Side-chain substitutions in a nanobody against ATP synthase F1 subunit epsilon

The target was ATP synthase F1 subunit epsilon: MLVNIINLEKIIYSDETDEAVLPGREGQLTILPHHAPLITLLKKGKIKLRKKGEERLFEIDEGILEVNPKEVNILVTLPANAAH

The starting nanobody, numbered sequentially along its chain, was: EVQLVESGGRLVRTGGSLRLSCAASGFTFSLRLMGWFRQAPGKEREVVAAINTSGSLTWHADFVKGRFTISRDNAKNTVYLQMNSLKPEDTAVYYCAASTNFYGTSPSYIEYWGQGTQVTVSS

The predicted pose of the binder on its target:
């Protein structure tokens, strides 16, 4: 599944991903390929993306998750200390 | 008692602009994901835009990007949709919605719906 992480309209990550684990407001969310359409809120925490056994972590302050049949869009604000 | 009351829908010409408002009461507005949906005759209801609790993040469907802008005023318990560059394809009933999440296009998972306001865009 294509996963995009977007900070203030700038794409900071875009790649095919096997699994996304996100800090949902009501608990951890796991998004896999073919997940049903969803728009929900993310809280401060870490996004974990897994592709072929490799993990990437992105710290966020808050976010909106949007899942559709084509892609997963994660709109975020970053903590003040976050690097690219 | 929960209420979402949309206003501002009317007939406009292609290329025109319109601002919808949705006044909310009966729930904690500042703790909800807010959004706008629309439904044209014979079509499924579809999500147009969503906004997080603070208003710091907004999401817009691709078919309205660059033309529509969602905003909210938590002091007035109101969510807005600014619609610019309107097209006949934008003709629909527009619904305000509040929920913890917007699961699919299914209205059965949305906590609260407004009654809708009609927007008609003429050639």
């Amino acid at each position: 599944m294509l996963v995009n992480i977007i900070n203030l309209e700038k794409i900071i990550y875009s790649d095919e991903t096997d699994e996304a684990v996100l800090p949902g407001r009501e608990g951890q969310l796991t998004i896999l390929p073919h997940h049903a359409p969803l728009i929900t809120l993310l809280k401060k925490g870490k996004i974990k993306l897994r592709k072929k056994g490799e993990e990437r972590l992105f710290e966020i302050d808050e976010g909106i998750l949007e899942v559709n049949p084509k892609e997963v869009n994660i709109l975020v604000t970053l903590p003040a200390n976050a690097a690219h | 008692e929960v209420q979402l009351v949309e206003s501002g829908g009317r007939l406009v010409r292609t290329g025109g602009s319109l601002r919808l408002s949705c006044a909310a009461s009966g729930f904690t507005f500042s703790l909800r994901l807010m959004g706008w949906f629309r439904q044209a005759p014979g079509k499924e209801r579809e999500v147009v835009a969503a906004i997080n609790t603070s208003g710091s993040l907004t999401w817009h469907a691709d078919f309205v990007k660059g033309r529509f802008t969602i905003s909210r005023d938590n002091a007035k318990n109101t969510v807005y949709l600014q619609m610019n560059s309107l097209k006949p394809e934008d003709t629909a009933v527009y619904y305000c919605a509040a929920s913890t999440n917007f699961y699919g296009t299914s209205p059965s998972y949305i906590e609260y719906w407004g009654q809708g306001t009609q927007v008609t865009v003429s050639s």

Every structure and outcome described here was predicted by computation, and none was measured.

Mutant 1. S56N, in CDR2, performed about as well in silico as the starting design. Binder Ser56 had formed a hydrogen bond with target Glu62, and Asn56 did the same. A hydroxyl and an amide can both donate to a carboxylate, which probably made them interchangeable here. The starting design remained the parent, meaning the best design so far.

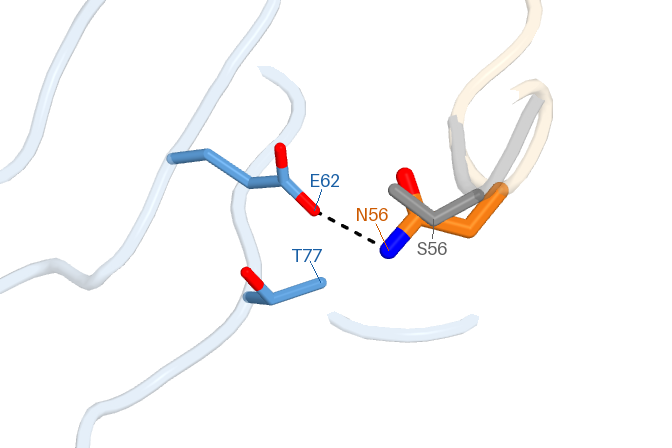
S56N beside target Glu62 and Thr77, with the old side chain in gray, the new one in orange and target residues in blue. Each close-up shows one of several predicted models, with close polar atoms joined by dashes; only those that persist from model to model count as bonds in the text.

Mutant 2. L33I in CDR1, combined with T100S and N101R in CDR3, underperformed the parent by a wide margin in silico. In the parent, binder Leu33 lay against target Ile39 and Leu41, Thr100 touched target Glu26 and made a backbone hydrogen bond to target Thr40, and Asn101 rested on target Leu38. The mutant could not be placed reliably, so its contacts were unknown and no single substitution could be blamed.

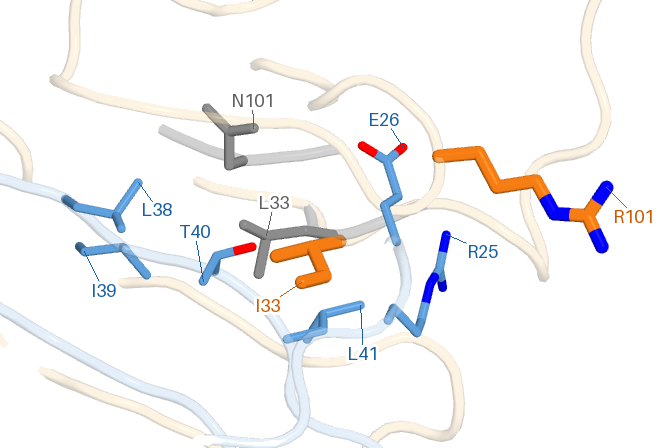
N101R and L33I laid onto the parent's pose, with target Arg25, Glu26 and Leu38 to Leu41.

Mutant 3. L31T in CDR1, with T105D and S108E in CDR3, outperformed the parent in silico. Binder Leu31 had made a backbone hydrogen bond to Arg25 in a target loop, whereas Thr31 only grazed that residue. Binder positions 105 and 108 had no lasting contact with the target, before or after becoming acidic. The contacts therefore did not explain the gain. All three substitutions were carried forward in the new parent.

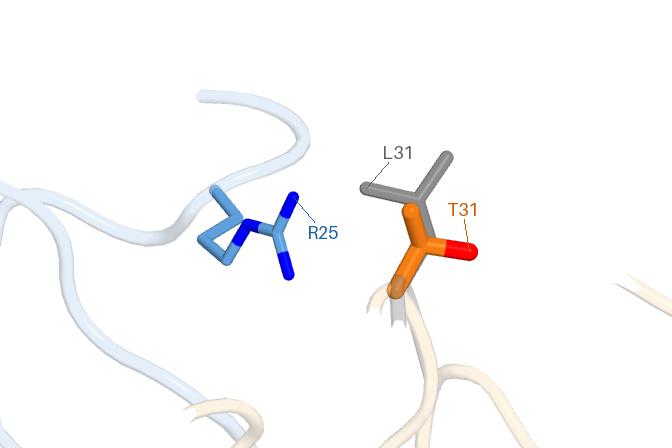
L31T shown with target Arg25.

Mutant 4. With N101W in CDR3, the design heavily underperformed in silico and was dropped. In the current parent, binder Asn101 lay against target Leu38 and hydrogen-bonded to target Thr40. Trp101 touched both but lacked the hydrogen bond, although binder Thr100 gained a backbone bond to Thr40. A bulky indole was probably a poor replacement for a small polar group beside this target strand.

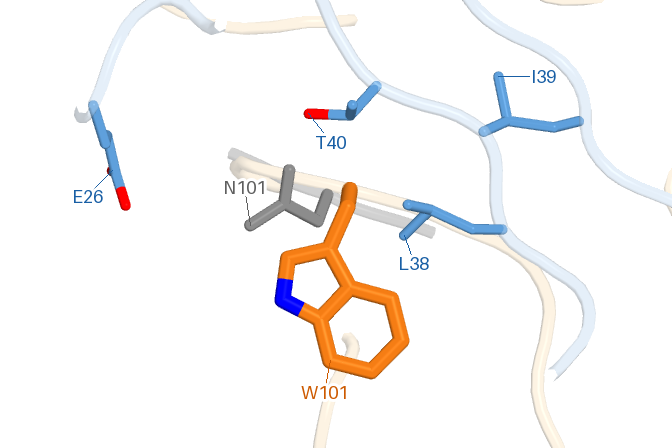
N101W beside target Glu26, Leu38, Ile39 and Thr40.

Mutant 5. The CDR2 substitution N52Y greatly underperformed the parent in silico. Binder Asn52 had sat against target Ile64, and with tyrosine there the prediction gave no dependable arrangement of the complex. The aromatic ring may have needed more room than this site offered. Asn52 was retained.

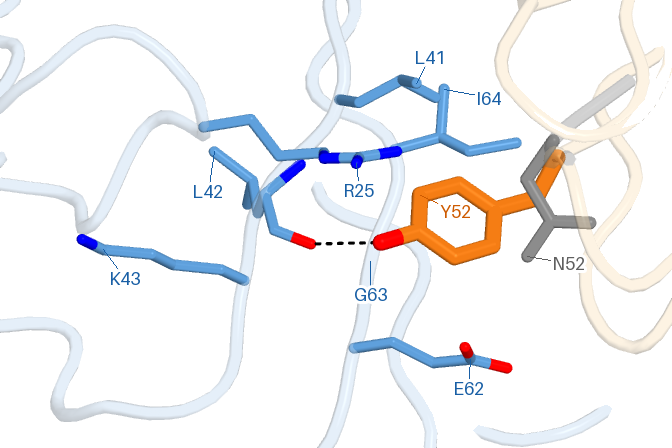
N52Y with target residues including Leu41, Glu62, Gly63 and Ile64.

Mutant 6. L57D, in CDR2, underperformed severely in silico and was set aside. Binder Leu57 had covered a broad patch across two target strands, Glu62 to Ile64 and Leu75 to Thr77. No trustworthy placement emerged for the mutant. Aspartate would have brought a negative charge onto a partly hydrophobic surface and close to the acidic target Glu62, so the cost of shedding water and charge repulsion were both plausible causes.

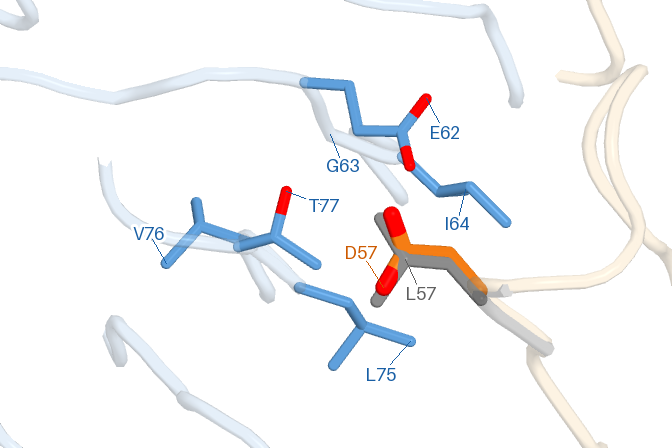
L57D overlaid on the parent's pose, with target Glu62 to Ile64 and Leu75 to Thr77.

Mutant 7. S56R and L57S in CDR2, together with T100P in CDR3, came out roughly level with the parent in silico. Binder Arg56 replaced the hydrogen bond to target Glu62 with a salt bridge. Ser57 kept only target Gly63 and Ile64 from the leucine's patch, and Pro100 merely brushed target Glu26 and Thr40, where threonine had rested on Glu26. The salt bridge may have offset the lost packing, but the effects were not separated. Leucine at binder position 57 was thus dispensable in this combination. The parent stayed unchanged.

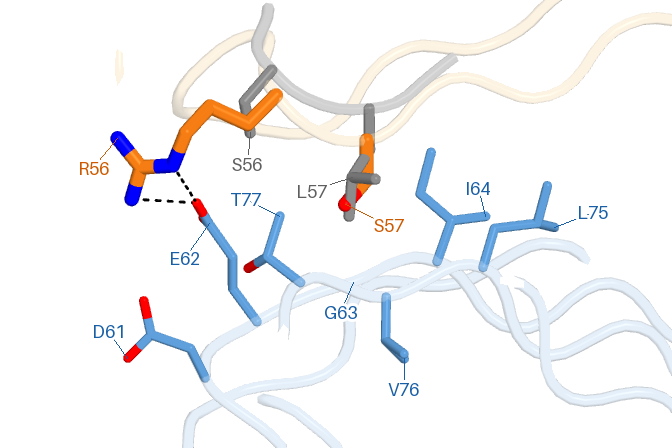
L57S and S56R with target Asp61 to Ile64 and Leu75 to Thr77.

Mutant 8. F102S, in CDR3, underperformed the parent sharply in silico. The backbone of binder Phe102 had hydrogen-bonded to the backbone of target Ile39, and the mutant's position on the target was uncertain. Serine has the same backbone groups, so that bond alone did not explain the loss. The ring perhaps helped hold CDR3 in a shape that presented its backbone to the target. Phe102 was kept.

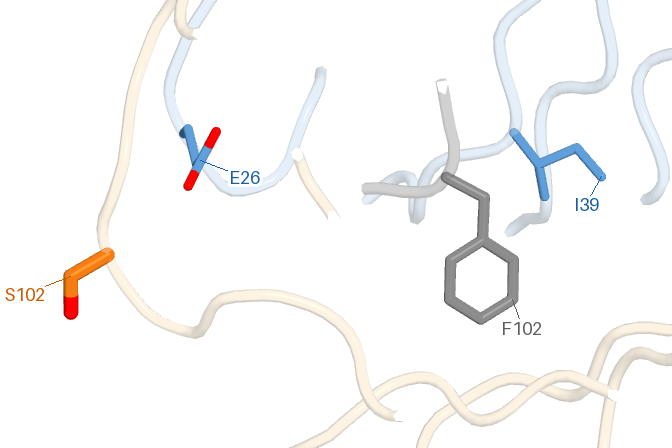
F102S superimposed on the parent's pose, with target Glu26 and Ile39.

Mutant 9. With N101T in CDR3, the design outperformed its parent in silico. Like asparagine, binder Thr101 lay against target Leu38 and hydrogen-bonded to target Thr40, but it also packed against Thr40. Nearby, binder Thr100 gained a backbone hydrogen bond to target Thr40, while binder Tyr103 lost its packing with target Leu38. Threonine offers a methyl and a hydroxyl in little space, which probably let it add packing without giving up the bond, as tryptophan had. This mutant became the parent.

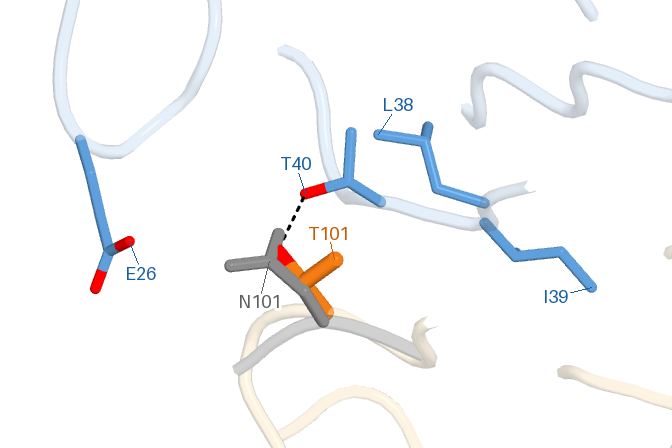
N101T beside target Glu26, Leu38, Ile39 and Thr40.

Mutant 10. L33F, W59Y and Y103R, one in each CDR, together underperformed by a large margin in silico and were discarded. Binder Leu33 had contacted target Ile39 and Leu41. Binder Trp59 had lain across target Ile39, Glu66 and Leu75, with a hydrogen bond to Glu66, while Tyr103 had scarcely reached target Pro37 and Leu38. The mutant gave no reliable complex. Reshaping two side chains around target Ile39 may have spoiled the fit, though the arginine could also have contributed.

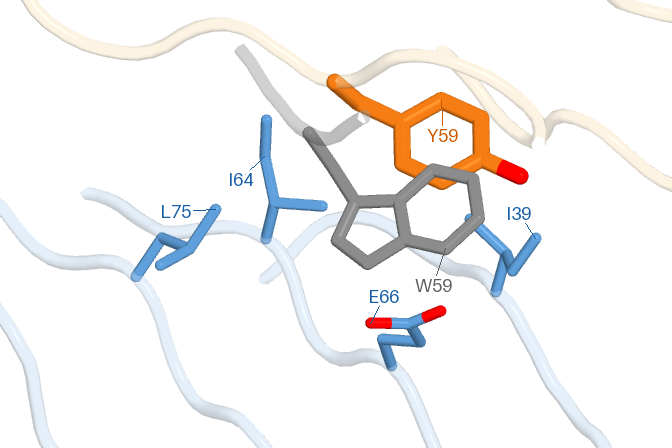
W59Y with target Ile39, Ile64, Glu66 and Leu75.

Mutant 11. L33D in CDR1, plus F102Y and G104A in CDR3, greatly underperformed the parent in silico. Binder Leu33 had met the hydrophobic target residues Ile39 and Leu41, and binder Phe102 and Gly104 had made backbone-to-backbone hydrogen bonds with target Ile39 and Pro37, respectively. How the mutant sat on the target was unresolved. A carboxylate facing nonpolar side chains was a reasonable suspect, but it was not tested alone. None of the three was kept.

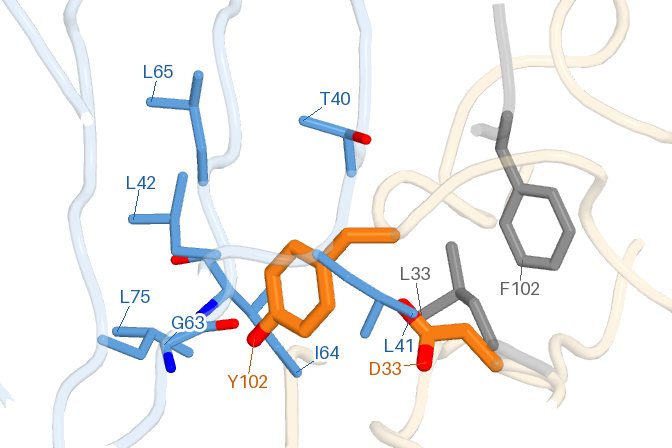
F102Y and L33D laid onto the parent's pose, with target residues including Thr40, Leu41, Ile64 and Leu75.

Mutant 12. S54T, in CDR2, made little difference in silico and was not adopted. Binder Ser54 had hydrogen-bonded to target Glu62, whereas Thr54 made only glancing contact with it. This particular bond seemed to matter little, perhaps because binder Ser56 also served that carboxylate.

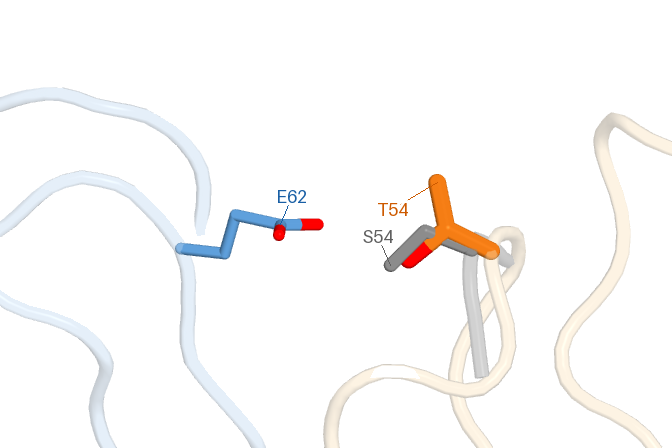
S54T shown with target Glu62.

Mutant 13. Three CDR3 substitutions, S99I, F102D and G104F, gave a mutant that heavily underperformed in silico. Binder Ser99 had made no persistent target contact, while Phe102 and Gly104 had paired with the target backbone at Ile39 and Pro37. The mutant could not be positioned with confidence. Removal of the Phe102 ring might have been enough, given the result for F102S, but the other two substitutions could not be judged individually. The parent was retained.

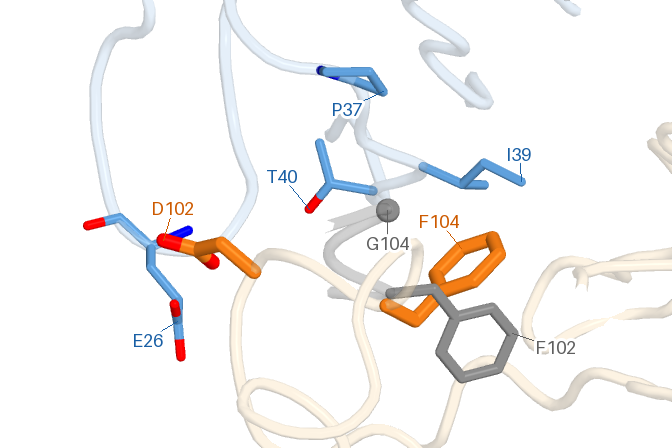
G104F and F102D overlaid on the parent's pose, with target Glu26, Pro37, Ile39 and Thr40.

Mutant 14. L57I, in CDR2, roughly matched the parent in silico. Binder Ile57 covered the same target residues as leucine, Glu62 to Ile64 and Leu75 to Thr77. The patch apparently accepted either branching pattern in a nonpolar side chain of this size. With no advantage to the exchange, Leu57 stayed.

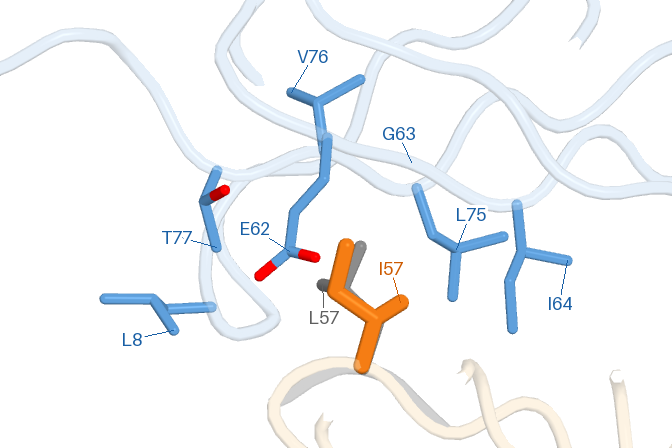
L57I with target Leu8, Glu62 to Ile64 and Leu75 to Thr77.

Mutant 15. The CDR2 combination I51R, S54G and S56K underperformed the parent in silico and was not kept. Binder position 51 only skimmed target Ile64 in either form. Binder Ser54 and Ser56 had both hydrogen-bonded to target Glu62, but Gly54 made no stable contact and Lys56 lay against target Leu8. Elsewhere, binder Leu33 gained contact with target Thr40 and Ile64, and binder Thr100 gained a backbone-to-backbone bond with target Leu41. Losing both serine bonds may have outweighed these additions, although an effect of Arg51 could not be excluded.

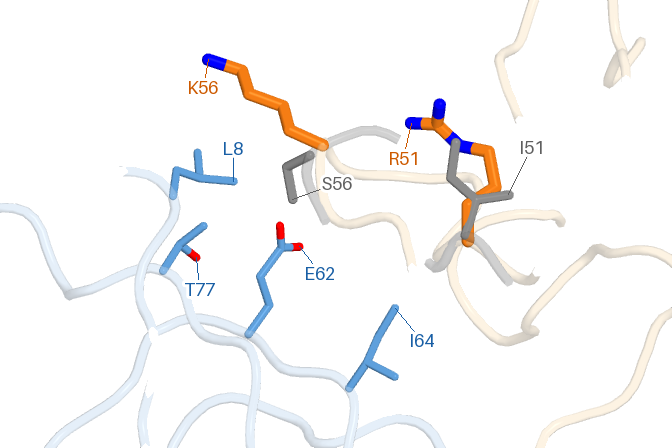
S56K and I51R with target Leu8, Glu62, Ile64 and Thr77.

Mutant 16. G104L, in CDR3, outperformed the parent in silico. Binder Leu104 preserved glycine's backbone hydrogen bond with target Pro37 and added packing against target Pro37, Leu38 and Ile39. Binder Ala50 and Phe102 also came to rest on target Ile39, and binder Asp105 on target Pro37. The leucine probably covered nonpolar surface that glycine, having no side chain, left open. It was carried forward, and it showed that the earlier mutants containing G104A and G104F had not established a need for glycine.

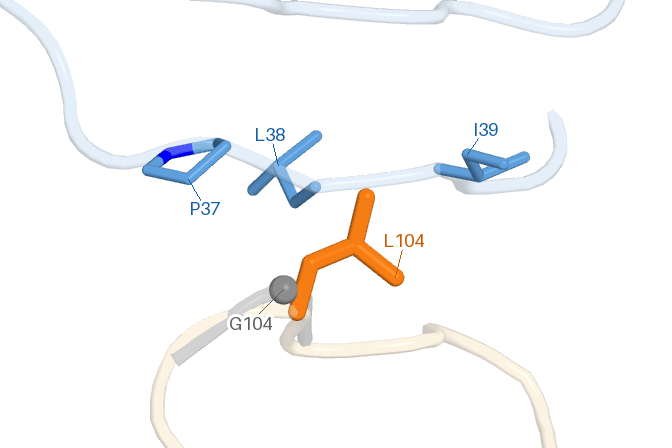
G104L beside target Pro37, Leu38 and Ile39.

Mutant 17. The CDR1 substitution R32Y left performance in silico about the same. Binder Arg32 had been in marginal contact with target Leu41, and Tyr32 was similarly marginal against target Arg25. Binder Thr31 gained a backbone hydrogen bond to target Arg25, while binder Thr53 lost its contact with target Leu41. These shifts appeared either minor or balanced, and Arg32 was retained.

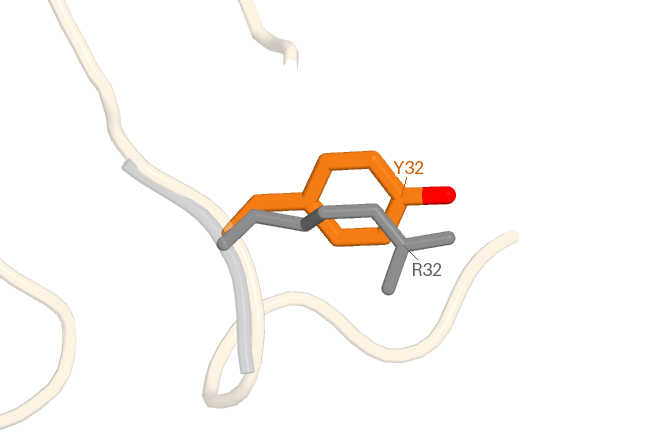
R32Y on the binder, with no target residue near enough to be drawn.

The best design overall was mutant 16, which carried L31T, N101T, G104L, T105D and S108E. It far outperformed the starting design in silico, and its interface was predicted with confidence.

Its sequence was: EVQLVESGGRLVRTGGSLRLSCAASGFTFSTRLMGWFRQAPGKEREVVAAINTSGSLTWHADFVKGRFTISRDNAKNTVYLQMNSLKPEDTAVYYCAASTTFYLDSPEYIEYWGQGTQVTVSS

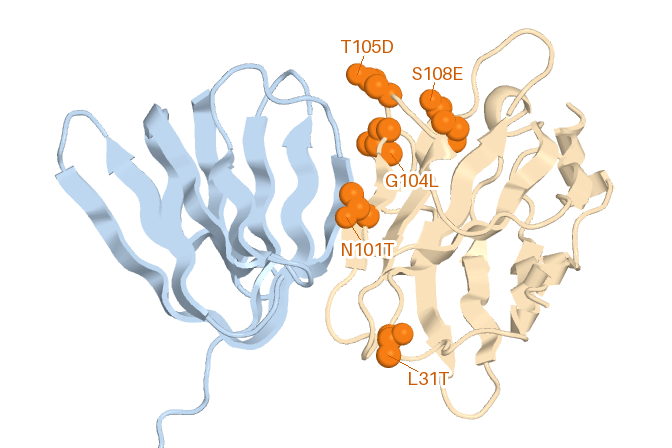
The whole final complex, with the target in pale blue, the binder in pale orange and the side chains that differ from the start as orange spheres.

Taken together, the predictions favored a binder whose CDR3 ran along target Pro37 to Thr40, held by backbone hydrogen bonds at binder positions 100, 102 and 104. Position 101 did best with a compact side chain that could both pack and hydrogen-bond, as threonine did. Phenylalanine was preferred at 102, and leucine at 104 added nonpolar contact without sacrificing its backbone bond. Target Ile39 was a hydrophobic focus, surrounded by binder Leu33, Val47, Ala50, Trp59, Phe102 and Leu104. The case for keeping Leu33 and Trp59 rested on these contacts and on combined mutants only. Likewise, binder Thr31, Asp105 and Glu108 were favored only as a group.

In CDR2, the predictions favored hydrogen-bond donors around target Glu62, supplied by binder Asn52, Ser54 and Ser56, with some latitude at 54 and 56. Leucine or isoleucine at binder position 57 suited the neighboring strands, and serine was tolerated there alongside S56R and T100P. The clearest things to avoid were a large aromatic residue at binder position 52 or 101, an acidic residue at 57, and removal of the ring at 102.